# Designing a minibinder against a TfoX/Sxy family protein

The target is a TfoX/Sxy family protein from Pseudomonadota.

Target sequence: MPRDPDAFSPGLVAALRHALDSRSDVEERQMFGCLCFMVDAKICLGVKREELLVRLPPARHDEFAEQPGVRELSPQGGMQGYFFIEPDGYARREQWEFWLGEALAYNPQARASPKRKPRAVRIDSED

Starting binder: SLLALAKGPLTDAEVDELTREIVYMGLKEYYQNYPDDELSPDELSEIGRFAFMKGLEDLPLPKENRDRVAQAFIAHPDDYIAEATRRVRAEQ

A model of the two together, with the target as the first chain:
Amino acid sequence: MPRDPDAFSPGLVAALRHALDSRSDVEERQMFGCLCFMVDAKICLGVKREELLVRLPPARHDEFAEQPGVRELSPQGGMQGYFFIEPDGYARREQWEFWLGEALAYNPQARASPKRKPRAVRIDSED
Amino acid sequence: SLLALAKGPLTDAEVDELTREIVYMGLKEYYQNYPDDELSPDELSEIGRFAFMKGLEDLPLPKENRDRVAQAFIAHPDDYIAEATRRVRAEQ
Repeated sequence: MPRDPDAFSPGLVAALRHALDSRSDVEERQMFGCLCFMVDAKICLGVKREELLVRLPPARHDEFAEQPGVRELSPQGGMQGYFFIEPDGYARREQWEFWLGEALAYNPQARASPKRKPRAVRIDSED
Repeated sequence: SLLALAKGPLTDAEVDELTREIVYMGLKEYYQNYPDDELSPDELSEIGRFAFMKGLEDLPLPKENRDRVAQAFIAHPDDYIAEATRRVRAEQ
């Protein structure tokens, strides 16, 4: 089915644009039913309808998954750290600042995939 | 693909074929919208994983087949992404 870019919440989009307007490394991409805010050329935040997309540290995935209003992007386990937050989960200022803060703090460390190359005493190397 | 309409268990070969098609269709959509993008290997891996997971979500697969396709991809994500990218670029 075709994607509908007009399905993105205008208020949520405006809030993200405002939060990120001082940065010079942000690009917006519409892909796979989402409006993604790429920071440092990596997925960081986004919008799917009324839901906020966040990319958070995979090591803390289970901690975030337990919070109310949070849904995993991939319940099968292939996209650790990616979540959609329902409006009740970001509606208050403290919630909003928490999600954006966590996503922006993780972004410099974020990588698309771990590299698995043999080396002397190592099996793989992951970011 | 007609495999997405299957009512019973897929064979391993059918799981592999459907996995390939989901990644291909997602990356084809991406490059149709952004034909001039030159993605680094890390960027391509990120976009390809996103494309697969969202494409999988859109298909009306029974849970058992959906999970098997997801696990096939998760086991070798960059191999599937690299093949799909070659297919898409060959068509450009």

All structures and binding effects here are computed predictions, not experimental measurements.

## 1. Binder Asp78

Problem: In helix 4, Asp78 only grazes the target's Ser113. What does mutating aspartate 78 to tyrosine do?

Solution: Predicted affinity is about the same, and the starting binder remains the working design. The tyrosine finds no steady partner, so its ring probably adds little buried surface.

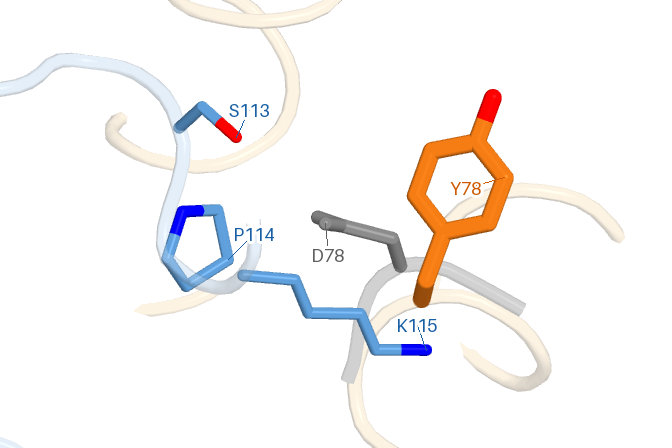
Aspartate 78 to tyrosine near target Ser113, Pro114 and Lys115, with the old side chain gray, the new one orange and target residues blue. In every panel, a dashed line is a polar contact in that particular model; the description keeps to bonds found in a majority of the models.

## 2. Binder Ala72

Problem: Ala72, in helix 3, makes no lasting contact with the target. Does changing alanine 72 to leucine matter?

Solution: The mutation is expected to enhance affinity, and it joins the working design. Leucine makes no lasting contact either, so the interface does not explain the gain. It may improve packing within the binder.

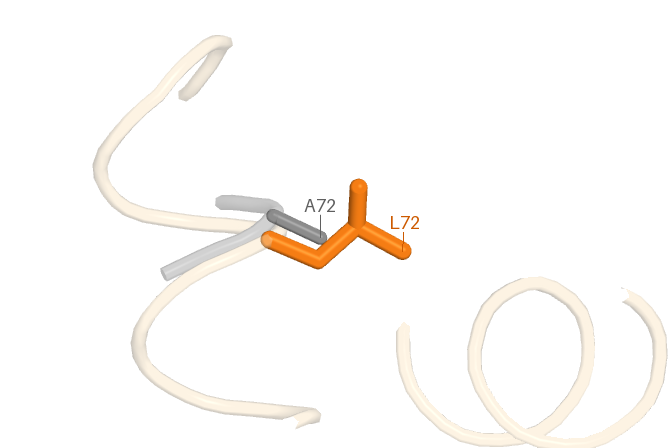
Alanine 72 to leucine, with no target residue close enough to draw.

## 3. Binder Asp67

Problem: Asp67, in helix 3, brushes the target's Gln76. What follows from lengthening aspartate 67 to glutamate?

Solution: Predicted affinity hardly moves, so aspartate stays. Glutamate also just brushes Gln76. The binder's Ile74 gains contact with target Gly77 while its Ser45 loses a hydrogen bond to target Ser113, changes that may offset each other.

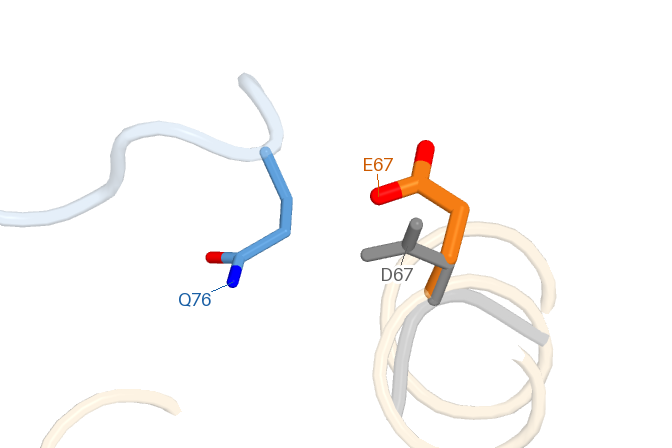
Aspartate 67 to glutamate beside target Gln76.

## 4. Binder Glu46

Problem: Glu46, in helix 2, lies against the target's Ile43 and Ala112, forms a salt bridge with Arg55, and hydrogen bonds to Tyr82 and the Ile43 backbone. How does mutating glutamate 46 to lysine fare?

Solution: Predicted affinity is far lower, and the mutation is dropped. The complex can no longer be modelled with confidence, so new contacts cannot be assigned. Lysine would probably repel Arg55, and its charged amine cannot accept hydrogen bonds.

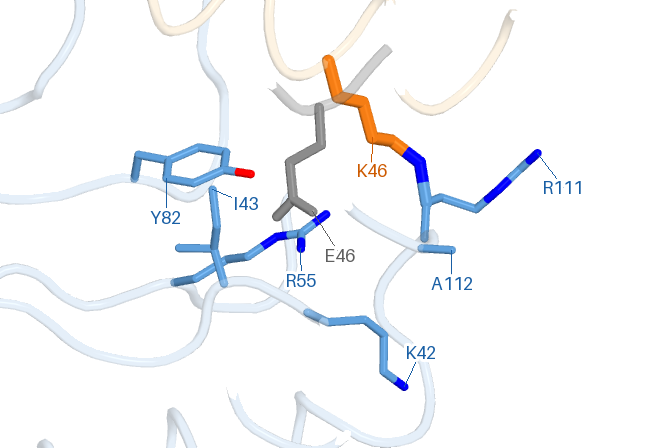
Glutamate 46 to lysine among target Lys42, Ile43, Arg55, Tyr82 and Ala112.

## 5. Binder Ser45

Problem: Ser45, in helix 2, rests on the target's Ala112 and hydrogen bonds to Ser113. What happens on changing serine 45 to leucine?

Solution: Little change in affinity is expected, and serine is retained. Leucine cannot make that side-chain hydrogen bond and only skims Ser113, suggesting that the serine's contacts contribute little.

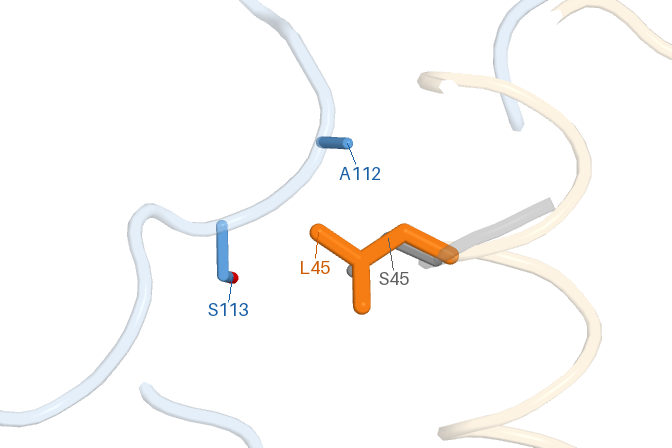
Serine 45 to leucine near target Ala112 and Ser113.

## 6. Binder Asp42

Problem: In the working design, Asp42 of helix 2 sits against the target's Ala112. What is the effect of mutating aspartate 42 to glutamate?

Solution: Predicted affinity holds level, so the mutation is not kept. Glutamate preserves both the charge and the contact, which may explain the tie. The binder's Tyr30 gains a hydrogen bond to target Arg29, while its Ser45 loses one to target Ser113.

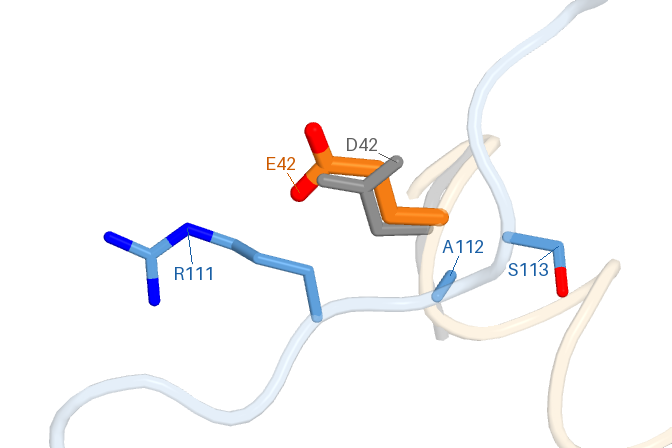
Aspartate 42 to glutamate near target Arg111, Ala112 and Ser113.

## 7. Binder Ala70

Problem: Ala70, in helix 3, touches Gln76 in a target loop. What comes of enlarging alanine 70 to leucine?

Solution: This is expected to reduce affinity sharply, and alanine stays. Leucine still meets Gln76, but the binder's Ile74 loses contact with that residue, its Asp42 leaves target Ala112, and its Ser45 no longer hydrogen bonds to target Ser113. The extra bulk probably disturbs a close fit.

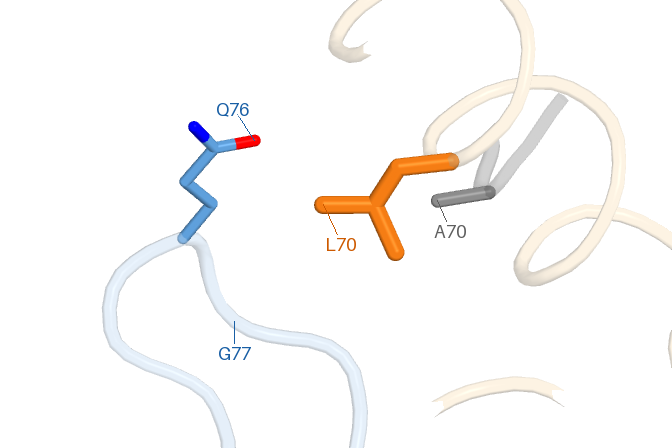
Alanine 70 to leucine beside target Gln76 and Gly77.

## 8. Binder Ala51

Problem: Ala51, in helix 2, lies against the target's Phe32. How does changing alanine 51 to leucine affect the complex?

Solution: Predicted affinity is higher, and Leu51 enters the working design. The binder shifts, with leucine now against target Met31. Binder Tyr30 trades target Phe32 for Arg29, and binder Asp42 trades target Ala112 for Arg111. The binder's Ile47 reaches target Met38, while its Ser45 loses the hydrogen bond to target Ser113. A larger nonpolar side chain likely suits this hydrophobic patch, though the whole rearrangement may contribute.

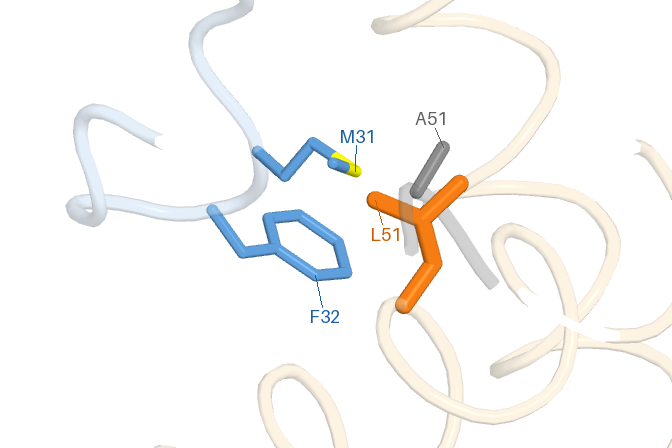
Alanine 51 to leucine beside target Met31 and Phe32.

## 9. Binder Thr85

Problem: Thr85, in helix 4, has no steady partner on the target. What does mutating threonine 85 to arginine bring?

Solution: Affinity is predicted to stay much as it is, and threonine remains. Although the binder's Glu46 picks up contact with target Lys42, the arginine itself finds no partner, probably being too far away.

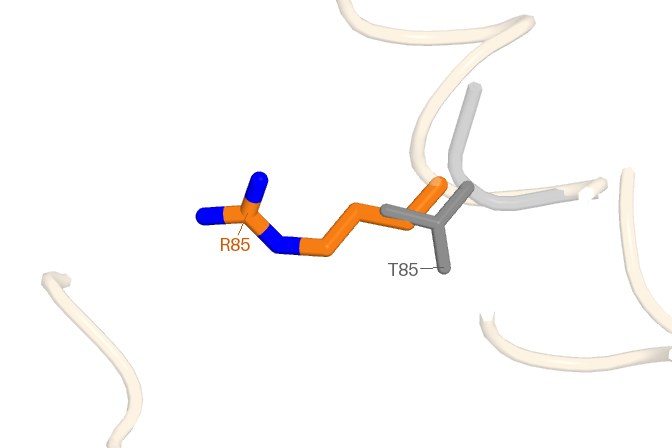
Threonine 85 to arginine, with no target residue within drawing range.

## 10. Binder Asp42

Problem: With Leu51 in place, Asp42 leans on the target's Arg111. How does aspartate 42 to glutamate fare in this setting?

Solution: Again predicted affinity is essentially unchanged, and aspartate stays. Glutamate keeps the contact and adds a salt bridge to Arg111, while binder Glu46 meets target Lys42. Ion pairs must compete with water, which may be why this one earns so little.

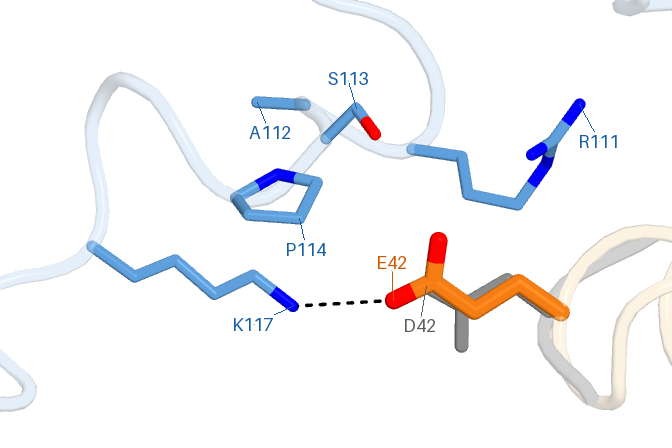
Aspartate 42 to glutamate near target Arg111, Ala112, Ser113, Pro114 and Lys117.

## 11. Binder Leu39

Problem: Leu39, in the loop before helix 2, has no persistent target contact. What results from changing leucine 39 to tyrosine?

Solution: The mutation is expected to reduce affinity and is discarded. Tyrosine only grazes target Arg29, and binder Asp42 parts from target Arg111. These small changes hardly explain the drop; leucine may help shape the binder's loop.

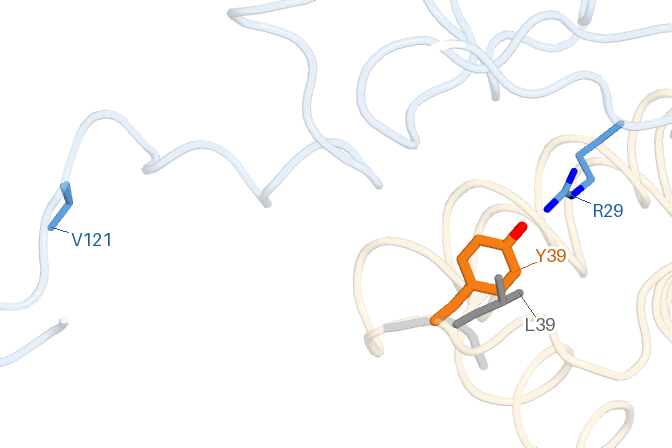
Leucine 39 to tyrosine near target Arg29 and Val121.

## 12. Binder Glu43

Problem: Glu43, in helix 2, lightly touches the target's Ala41 and Ser113. What happens on mutating glutamate 43 to phenylalanine?

Solution: Predicted affinity is lower, so glutamate is retained. The ring settles on target Met38 and binder Glu46 meets target Lys42, but the binder's Ile47 loses Met38 and its Asp42 loses target Arg111. Phenylalanine seems to displace existing packing, and it removes a negative charge near target arginines.

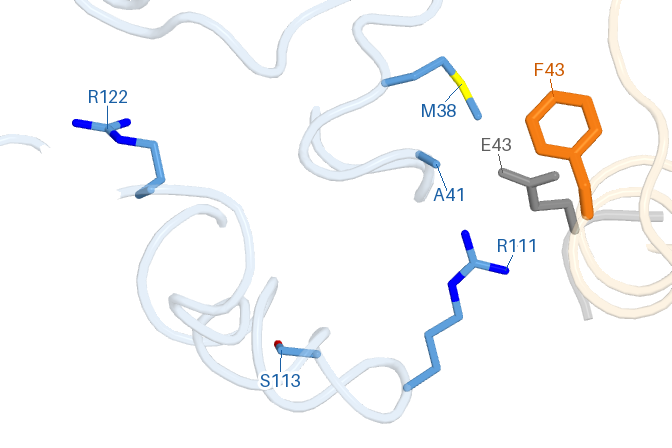
Glutamate 43 to phenylalanine near target Met38, Ala41, Arg111, Ser113 and Arg122.

## 13. Binder Tyr30

Problem: Tyr30, in helix 1, rests against the target's Arg29 and Met31. What is the effect of changing tyrosine 30 to leucine?

Solution: A large fall in affinity is predicted, and tyrosine stays. Leucine keeps Met31 but loses Arg29, the binder shifts, and its Asp42 leaves target Arg111. The broad aromatic ring probably spans the arginine and methionine in a way leucine cannot.

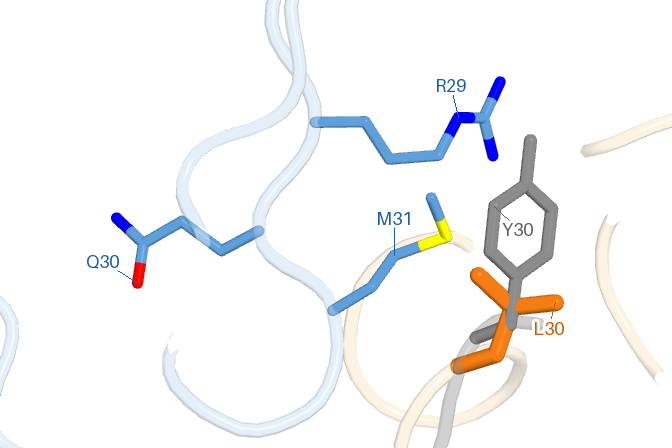
Tyrosine 30 to leucine beside target Arg29, Gln30 and Met31.

## 14. Binder Glu46

Problem: In the present working design, Glu46 forms a salt bridge with the target's Arg55. What does mutating glutamate 46 to glutamine do?

Solution: Predicted affinity is comparable, and glutamate remains. Glutamine hydrogen bonds to target Arg55 and the Ala41 and Ile43 backbones, nestles against Lys42, Ile43 and Ala112, and makes a backbone-to-backbone hydrogen bond with Ala112. Other contacts reshuffle, including loss of binder Asp67's hydrogen bond to target Gln76. Taken with the lysine trial, this suggests that hydrogen bonding can replace the negative charge, whereas a positive charge is poorly tolerated.

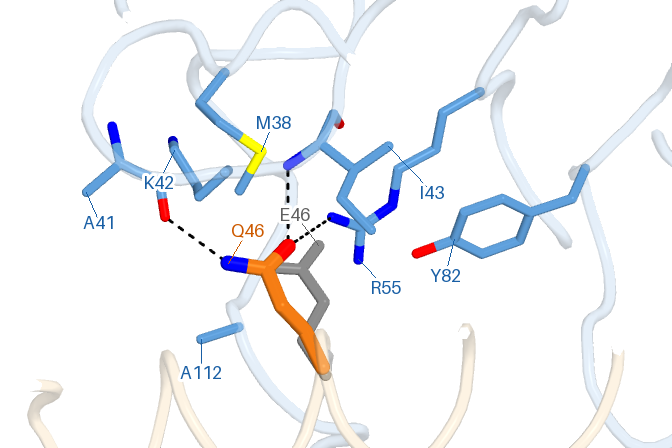
Glutamate 46 to glutamine among target Ala41, Lys42, Ile43, Arg55 and Ala112.

## 15. Binder Glu38

Problem: The loop residue Glu38 holds no steady contact with the target. Does changing glutamate 38 to glutamine make a difference?

Solution: No appreciable change in affinity is expected, and the working design stands. A few contacts shift elsewhere, but glutamine also lacks a partner, so the charge here appears unimportant.

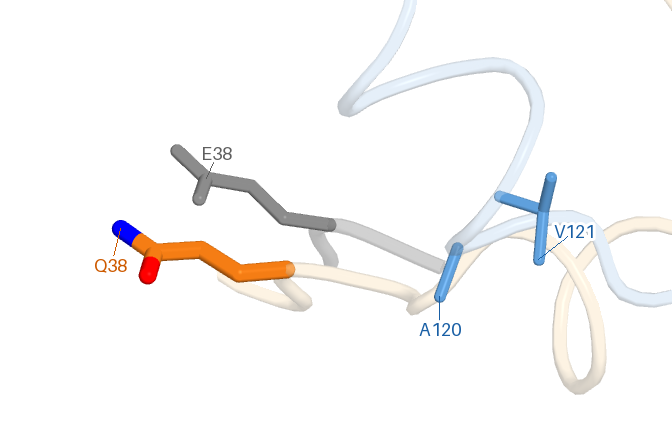
Glutamate 38 to glutamine near target Ala120 and Val121.

## 16. Binder Lys54

Problem: Lys54, in helix 2, touches the target's Phe32, Cys34, Leu73 and Phe84, and lies against its positively charged Lys48. What follows from mutating lysine 54 to valine?

Solution: The mutation is expected to enhance affinity and is carried forward. Valine only skims target Met31, Phe32, Gly33, Lys48 and Leu73, and binder Asp42 loses target Arg111. However, binder Asp58 now forms a salt bridge with Lys48. Removing a repulsive charge from largely nonpolar surroundings probably outweighs the lost packing.

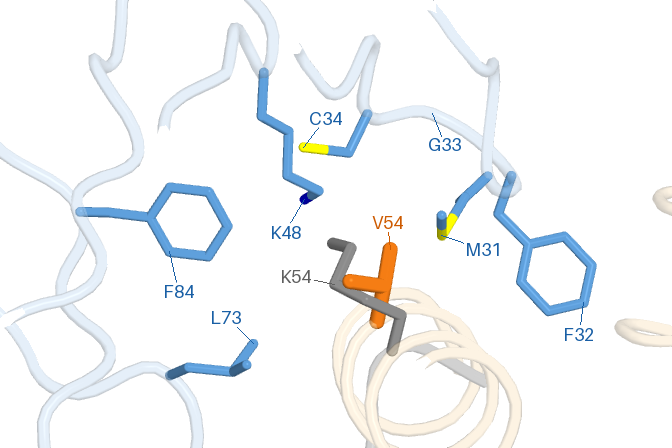
Lysine 54 to valine among target Phe32, Cys34, Lys48, Leu73 and Phe84.

## 17. Binder Asn33

Problem: Asn33, in helix 1, makes glancing contact with the target's Met1. How does changing asparagine 33 to arginine fare?

Solution: Predicted affinity stays level, so asparagine is kept. Arginine lies along target Gln30, and binder Glu29 reaches target Phe32. These contacts may be too peripheral to matter.

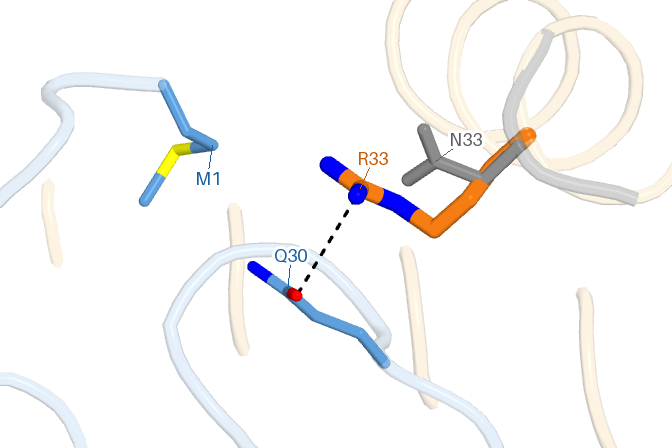
Asparagine 33 to arginine near target Met1 and Gln30.

## 18. Binder Gln71

Problem: Gln71, in helix 3, hydrogen bonds to the backbone of the target's Gln76. What comes of mutating glutamine 71 to lysine?

Solution: Affinity is expected to be similar, and glutamine stays. Lysine has no steady target contact; the binder's Ile74 gains target Gly77 and its Met53 loses target Gly78. The hydrogen bond appears dispensable.

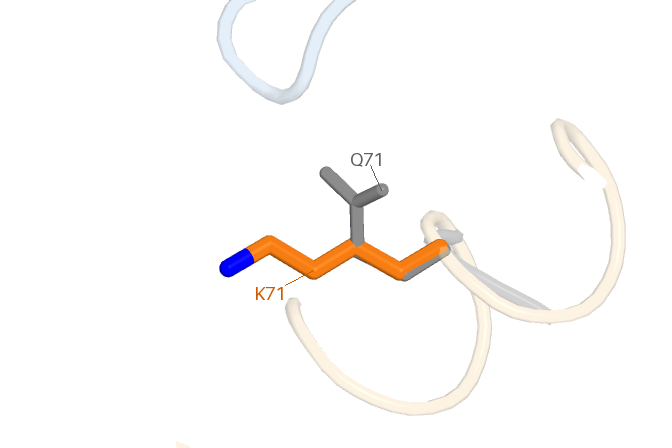
Glutamine 71 to lysine, with the old binder overlaid on the new pose and no target residue near enough to draw.

## 19. Binder Phe50

Problem: Phe50, in helix 2, sits among the target's Met31, Cys34, Cys36, Ile43, Leu53, Leu73, Met79 and Tyr82. What happens on changing phenylalanine 50 to leucine?

Solution: Predicted affinity is about the same, and phenylalanine remains. Leucine keeps target Met31, Ile43, Leu53 and Leu73. Binder Val54 and Ile74 gain contact with target Lys48 and Gly77 respectively, while binder Met53 and Gln71 each lose a contact. The pocket seems to need a hydrophobic occupant more than an aromatic one.

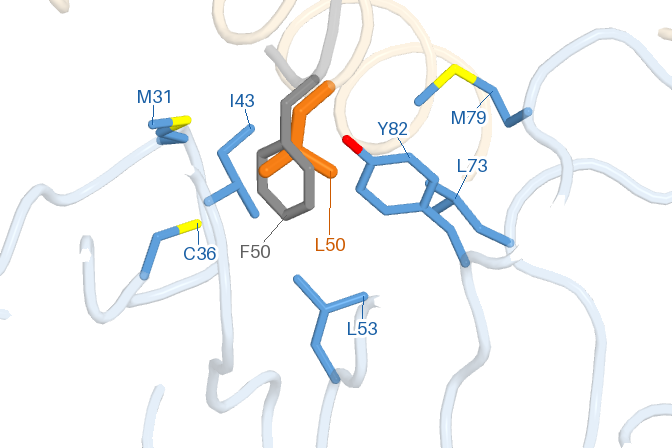
Phenylalanine 50 to leucine among target Met31, Cys36, Ile43, Leu53, Leu73, Met79 and Tyr82.

## What the target wants

The best design combines alanine 72 to leucine, alanine 51 to leucine and lysine 54 to valine. Its predicted affinity is far higher than the starting binder's, and its interface is modelled with confidence.

Final binder: SLLALAKGPLTDAEVDELTREIVYMGLKEYYQNYPDDELSPDELSEIGRFLFMVGLEDLPLPKENRDRVAQLFIAHPDDYIAEATRRVRAEQ

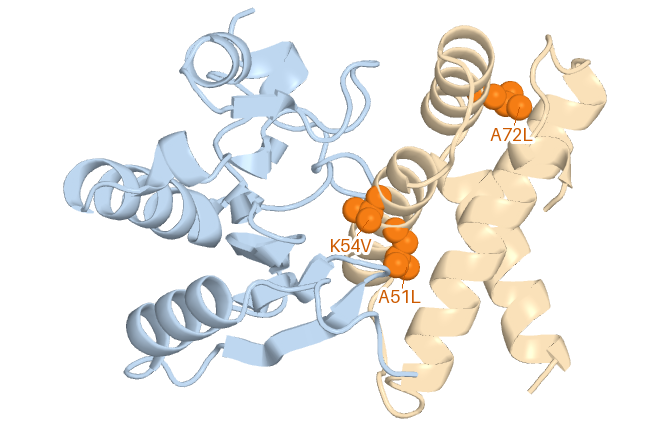
The final complex, with the target pale blue, the binder pale orange and side chains that differ from the start as orange spheres.

The predictions favor a hydrophobic face on binder helix 2. Phenylalanine or leucine at position 50 fills the pocket around target Ile43, Leu53 and Leu73, and Leu51 covers target Met31 and Phe32. Binder Ile47 and Met53 extend this face, though neither is tested by mutation. In helix 1, the predictions favor tyrosine at position 30, across target Arg29 and Met31. In helix 3, they favor a small residue at 70, against target Gln76, and leucine at 72, away from the interface.

Around this core, the target's positive charges call for acidic or neutral partners. Binder position 46 takes glutamate or glutamine opposite target Arg55. Valine at binder position 54 leaves target Lys48 paired with binder Glu57 and Asp58, while binder Asp37 pairs with target Arg29.

The predictions argue against lysine at binder positions 46 and 54, leucine at 30 and 70, tyrosine at 39 and phenylalanine at 43. Extra contacts at the rim, as at binder positions 33 and 42, bring little predicted benefit.